# Designing a nanobody against a YecA family protein

The target is a YecA family protein from Roseobacteraceae: MDQSDQELDRLNALLHALPAENMPMALSELDGYIVGVLACPEMIPPSEWLPQVWGETGEAEFPDQQSAEETVGAVMAHYNSVVEAITGSLWVEPIY

The starting nanobody, numbered sequentially like the target: QVQLVESGGGLVQAGGSLRLSCAASGYTSGTLGMGWFRQAPGKEREGVAAMLFFNGEPLYADSVKGRFTISRDKGKNTVYLQMDSLKPEDTATYYCAAISATSSIITISQWGQGTQVTVSS

All structures and binding effects here are model predictions, and experiments might show otherwise.

## 1. F53I+I99V+T107V

Q: What does F53I+I99V+T107V do to the starting nanobody?

A: It is predicted to impair binding. The CDR2 swap removes an aromatic ring, and the CDR3 swaps remove a methylene and a hydroxyl. Neither design is placed reliably on the target, so contacts offer no explanation. The start remains the incumbent.

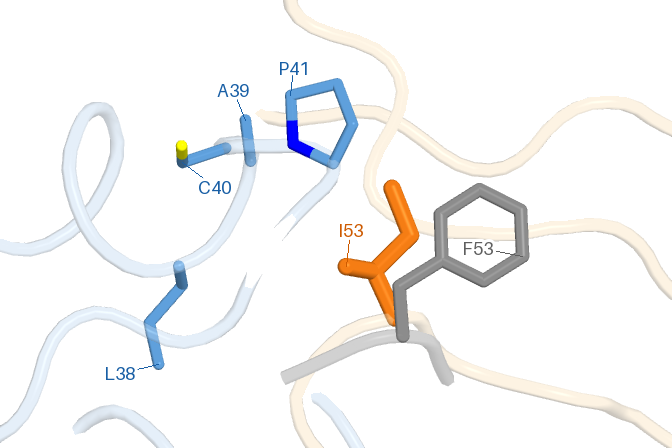
F53I near target L38 through P41, with the old side chain gray, the new one orange and target residues blue. The close-ups each come from a single predicted structure, whose polar contacts are dashed; the text counts only contacts that most of the models share.

## 2. G30Y+L32Q+I108L

Q: How does G30Y+L32Q+I108L fare?

A: Predicted affinity is lower. CDR1 gains a ring and an amide, while a CDR3 side chain changes its branching. The binding geometry stays uncertain, leaving the cause unknown.

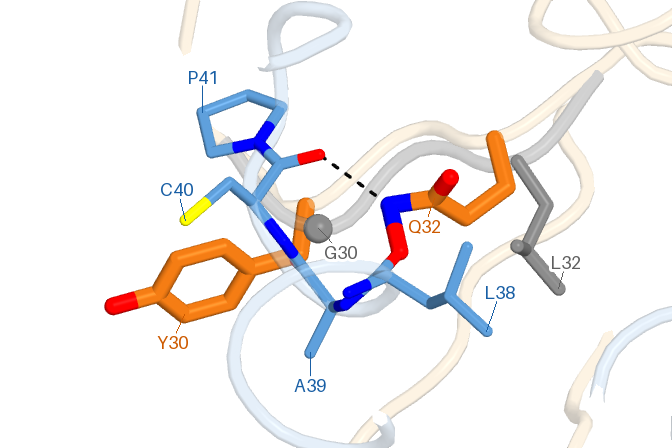
L32Q and G30Y near target L38 through P41, with the old binder laid onto the new pose.

## 3. N55L+I105Q

Q: What follows from N55L+I105Q?

A: This variant is expected to be a stronger binder, and becomes the incumbent. A credible complex emerges, with L55 in CDR2 grazing the target's T87 and Q105 in CDR3 brushing its I86 and S89. Such light contacts hardly explain the gain, and neither swap can claim it alone.

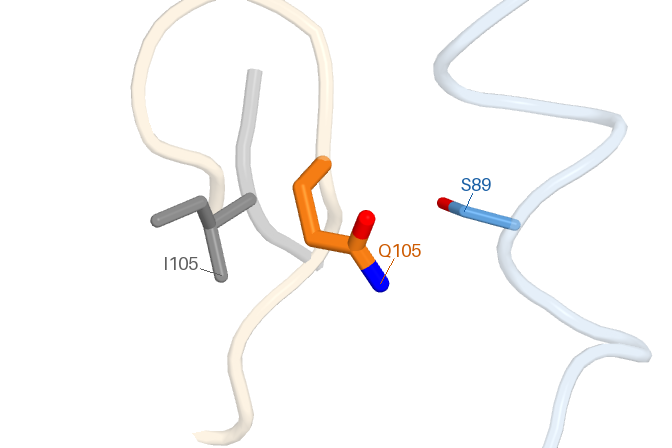
I105Q beside target S89.

## 4. L59F+S103E

Q: Does the new incumbent benefit from L59F+S103E?

A: No, the pair is predicted to be severely damaging. In CDR2, L59 rests against target T87 and W91, while S103 in CDR3 skims target V35, V82 and I86. The variant has no dependable placement. The ring may fit poorly, or glutamate may bring charge too near hydrophobic residues.

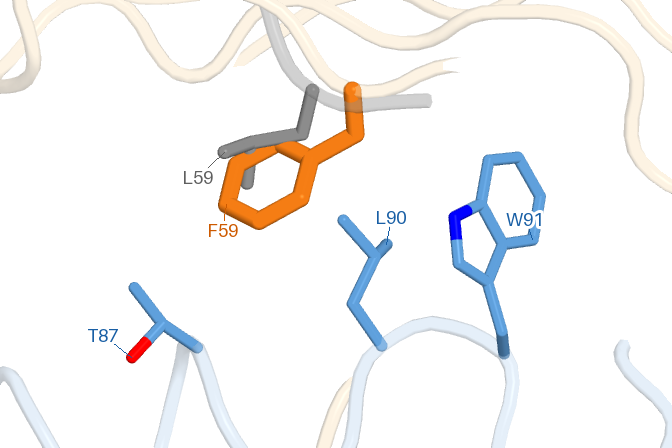
L59F with target T87, L90 and W91.

## 5. L32F+I106V+I108L

Q: What if every swap stays hydrophobic, as in L32F+I106V+I108L?

A: The combination is expected to hurt. In the incumbent, L32 meets target L38, A39 and I86. I106 lies against target I86, S89, L90 and I95, and its backbone hydrogen-bonds to S89. I108 contacts target I95 and forms a backbone hydrogen bond with target Y96. The variant's position is uncertain, suggesting that shape matters as well as hydrophobicity.

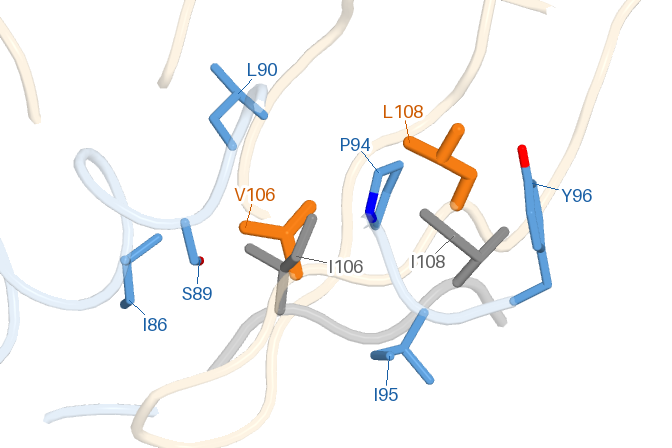
I106V and I108L with target I86, S89, L90 and I95.

## 6. L59M

Q: How does L59M compare with the incumbent?

A: It is expected to be a weaker binder. Leucine's contacts with target T87 and W91 give way to an unresolved arrangement. Its compact, branched shape may suit that surface better than flexible methionine or the earlier phenylalanine.

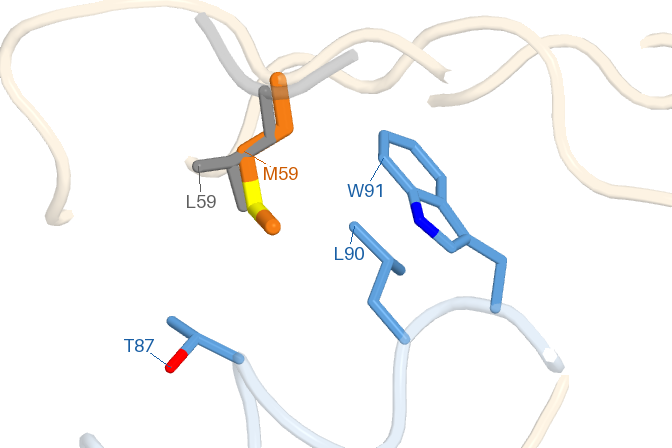
L59M with target T87, L90 and W91.

## 7. G30V+F53L

Q: What comes of G30V+F53L?

A: Together they are predicted to impair binding. G30 in CDR1 lightly touches target A39, and F53 leans on target P41, but the variant cannot be placed with confidence. Aromatic rings pair well with proline, and glycine permits unusual backbone angles, so either loss could matter.

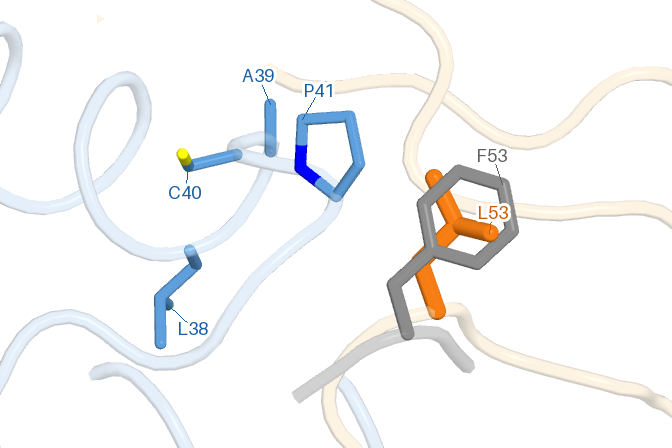
F53L near target L38 through P41.

## 8. L32Y

Q: What happens with L32Y alone?

A: Predicted affinity is much lower. Leucine sits among the target's nonpolar L38, A39 and I86, whereas tyrosine yields no convincing complex. Its ring and hydroxyl may be too large and polar for this spot.

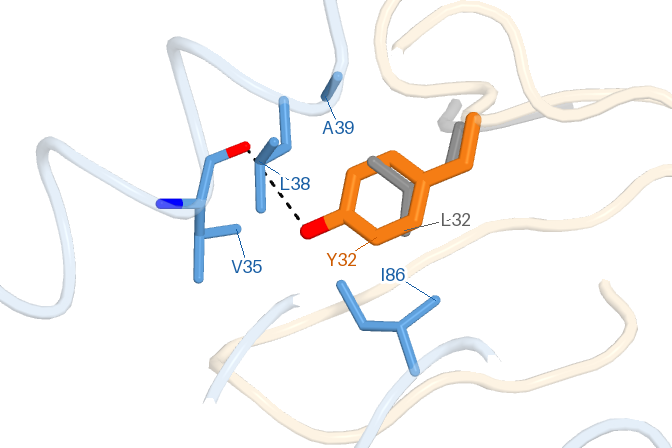
L32Y with target V35, L38, A39 and I86.

## 9. G30P+I99Y

Q: Is G30P+I99Y a gain or a loss?

A: It is expected to hurt badly. G30 only grazes target A39, as I99 does target L90, yet the variant loses its well-defined position. Those contacts explain little, though proline could distort CDR1 or tyrosine could crowd CDR3.

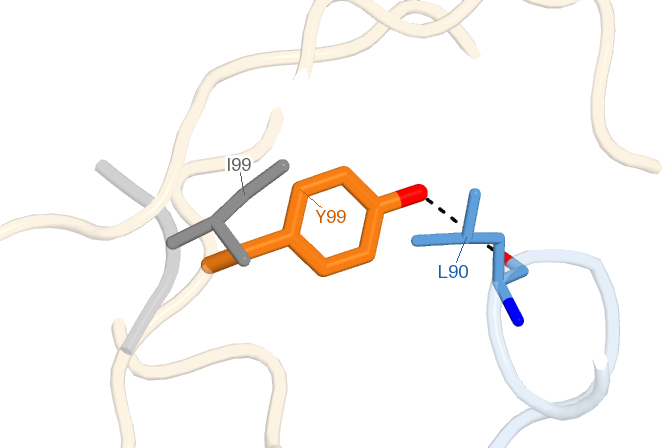
I99Y beside target L90.

## 10. F53K+F54H

Q: How does CDR2 respond to F53K+F54H?

A: The variant is expected to be a far weaker binder, and its placement is unreliable. F53 had covered target P41, and F54 had met target L38, V83 and T87. Lysine and histidine may give up that nonpolar contact without finding compensating partners.

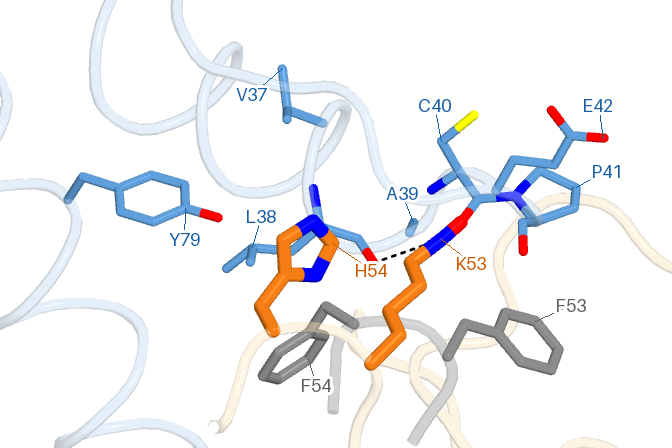
F54H and F53K near target L38, P41 and Y79.

## 11. L52V+F54V

Q: And what about L52V+F54V in the same loop?

A: These swaps are predicted to be strongly damaging. L52 just reaches target T87 and L90, while F54 presses against target L38, V83 and T87. No trustworthy complex remains, perhaps because the shorter valines cannot reach the target.

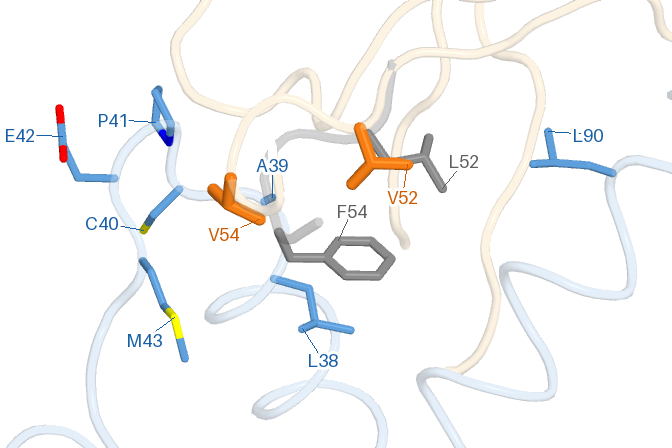
F54V and L52V near target L38, M43 and L90, with the variant laid onto the earlier pose.

## 12. I108L

Q: What does I108L do on its own?

A: Predicted affinity falls. Isoleucine contacts target I95 and pairs its backbone with target Y96, while the leucine variant's position is in doubt. Branching next to the backbone favors extended conformations, which may help isoleucine hold this stretch in place.

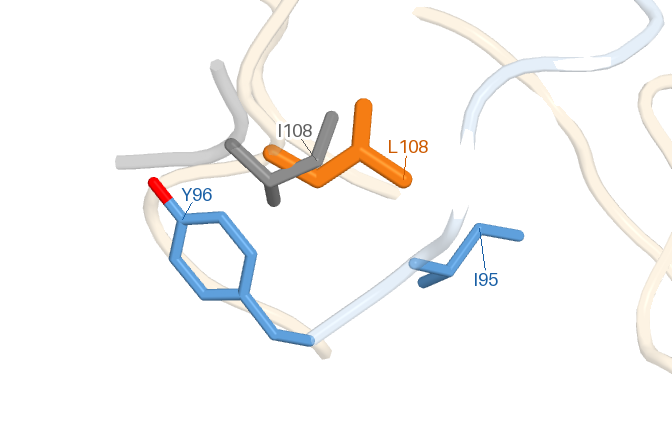
I108L with target I95 and Y96.

## 13. I106L

Q: How does the same exchange play out at I106L?

A: It is predicted to impair binding sharply. I106 nestles among target I86, S89, L90 and I95 and hydrogen-bonds to S89 through its backbone. Leucine, though the same size, gives no reliable complex, so this site probably depends on precise shape.

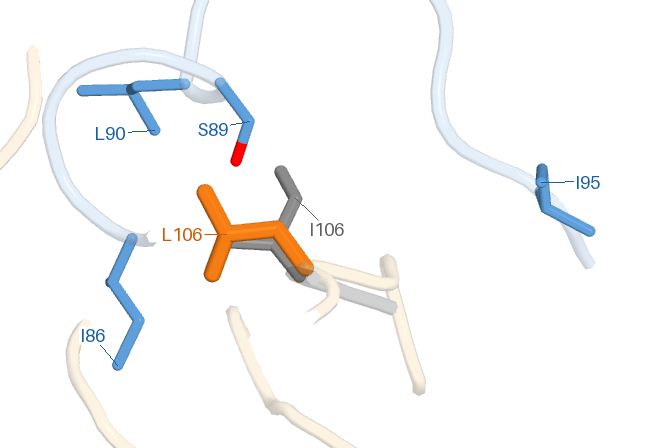
I106L with target I86, S89, L90 and I95.

## 14. F54D+S103F

Q: Where does F54D+S103F leave the design?

A: Its predicted affinity is far lower, and its orientation is unclear. Aspartate replaces the ring lying against target L38, V83 and T87, possibly burying a charge. Phenylalanine may crowd target V35, V82 and I86, which serine merely skimmed.

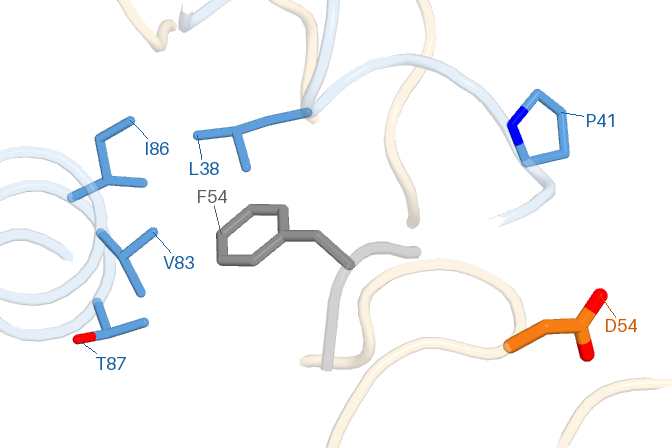
F54D near target L38, V83 and T87, with the variant laid onto the earlier pose.

## 15. L32I

Q: What is the effect of L32I?

A: It is predicted to improve binding greatly, and becomes the incumbent. I32 keeps leucine's contacts with target L38 and A39 but drops target I86, and binder I106 loses its close packing with target S89. Lost contacts do not explain a gain; isoleucine may simply seat CDR1 better.

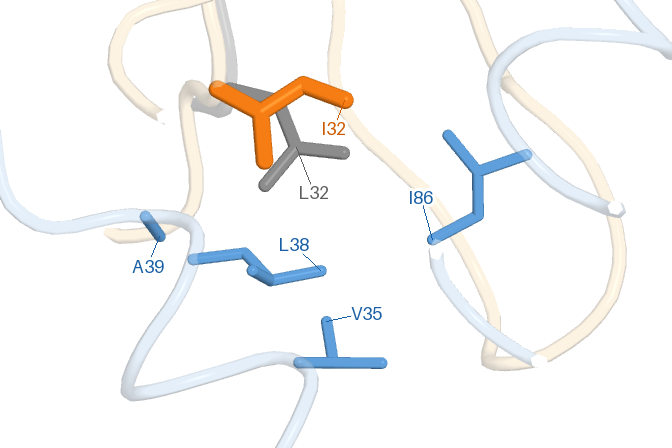
L32I with target V35, L38, A39 and I86.

## 16. F54Q+S103T+Q105R

Q: What does F54Q+S103T+Q105R do on top of that?

A: The trio is predicted to be advantageous, and is carried forward. Q54 keeps target L38, trades V83 and T87 for M43, and hydrogen-bonds to the backbone of target C40, E42 and I44. Its long, neutral amide may suit that loop as histidine, valine and aspartate could not.

S103 now lies against target D31, and T103 retains that contact while adding target V35. Q105 brushed target A85, I86, S89 and Y96, whereas R105 brushes only I86 and S89. The hydrogen bonds are a plausible source of the gain, but no variant isolates them.

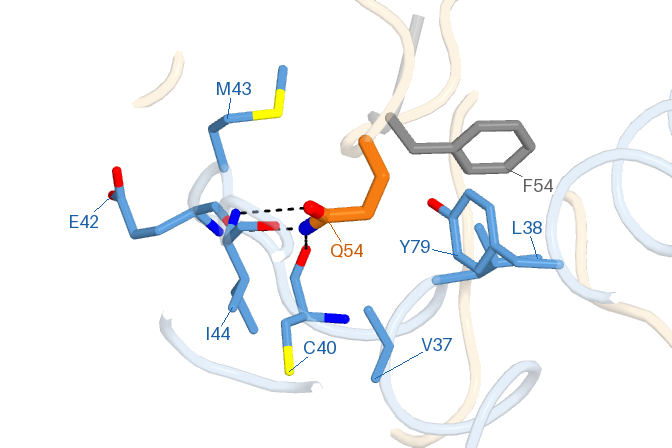
F54Q with target L38, C40, E42, M43 and I44.

## 17. I32R

Q: How does I32R fare?

A: It is expected to be a much weaker binder, so the incumbent stays. Isoleucine's fit against target L38 and A39 gives way to an uncertain complex. A long, charged side chain probably suits this nonpolar patch poorly.

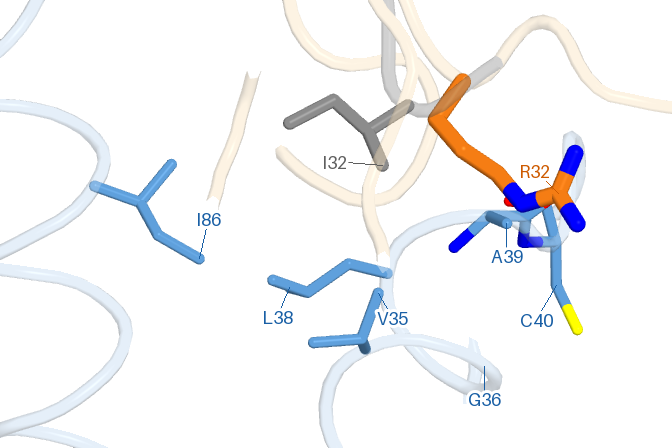
I32R near target V35, L38, A39 and I86, with the variant laid onto the earlier pose.

## What this target wants

The best design is variant 16, which carries L32I+F54Q+N55L+S103T+I105R. It has a confidently modelled interface and far higher predicted affinity than the start.

Its sequence is: QVQLVESGGGLVQAGGSLRLSCAASGYTSGTIGMGWFRQAPGKEREGVAAMLFQLGEPLYADSVKGRFTISRDKGKNTVYLQMDSLKPEDTATYYCAAISATTSRITISQWGQGTQVTVSS

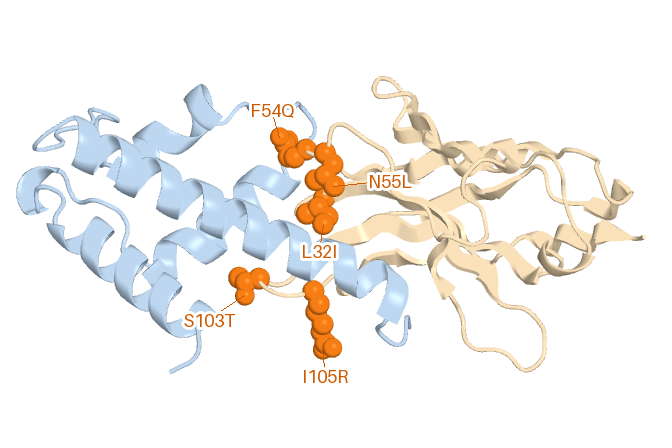
The final complex, with the target pale blue, the binder pale orange and side chains that differ from the start as orange spheres.

The predictions favor branched hydrophobic side chains of particular shapes: binder I32 against target L38 and A39, L59 against target T87, L90 and W91, I106 against target I86, S89 and L90, and I108 against target I95. Supporting contacts, never varied here, come from binder F37 and W111 on target I95, A50 on target L90, A61 on target W91 and A101 on target I86.

With less certainty, since these positions changed only in combinations, they favor an aromatic at binder 53 over target C40 and P41, a neutral amide at 54 to bond with the neighboring loop's backbone, and a small residue at 103 beside target D31 and V35.

They disfavor rings or charge at binder 32, methionine at 59, and leucine at 106 or 108. Against this target, even exchanging one isomer for another can shift predicted binding greatly.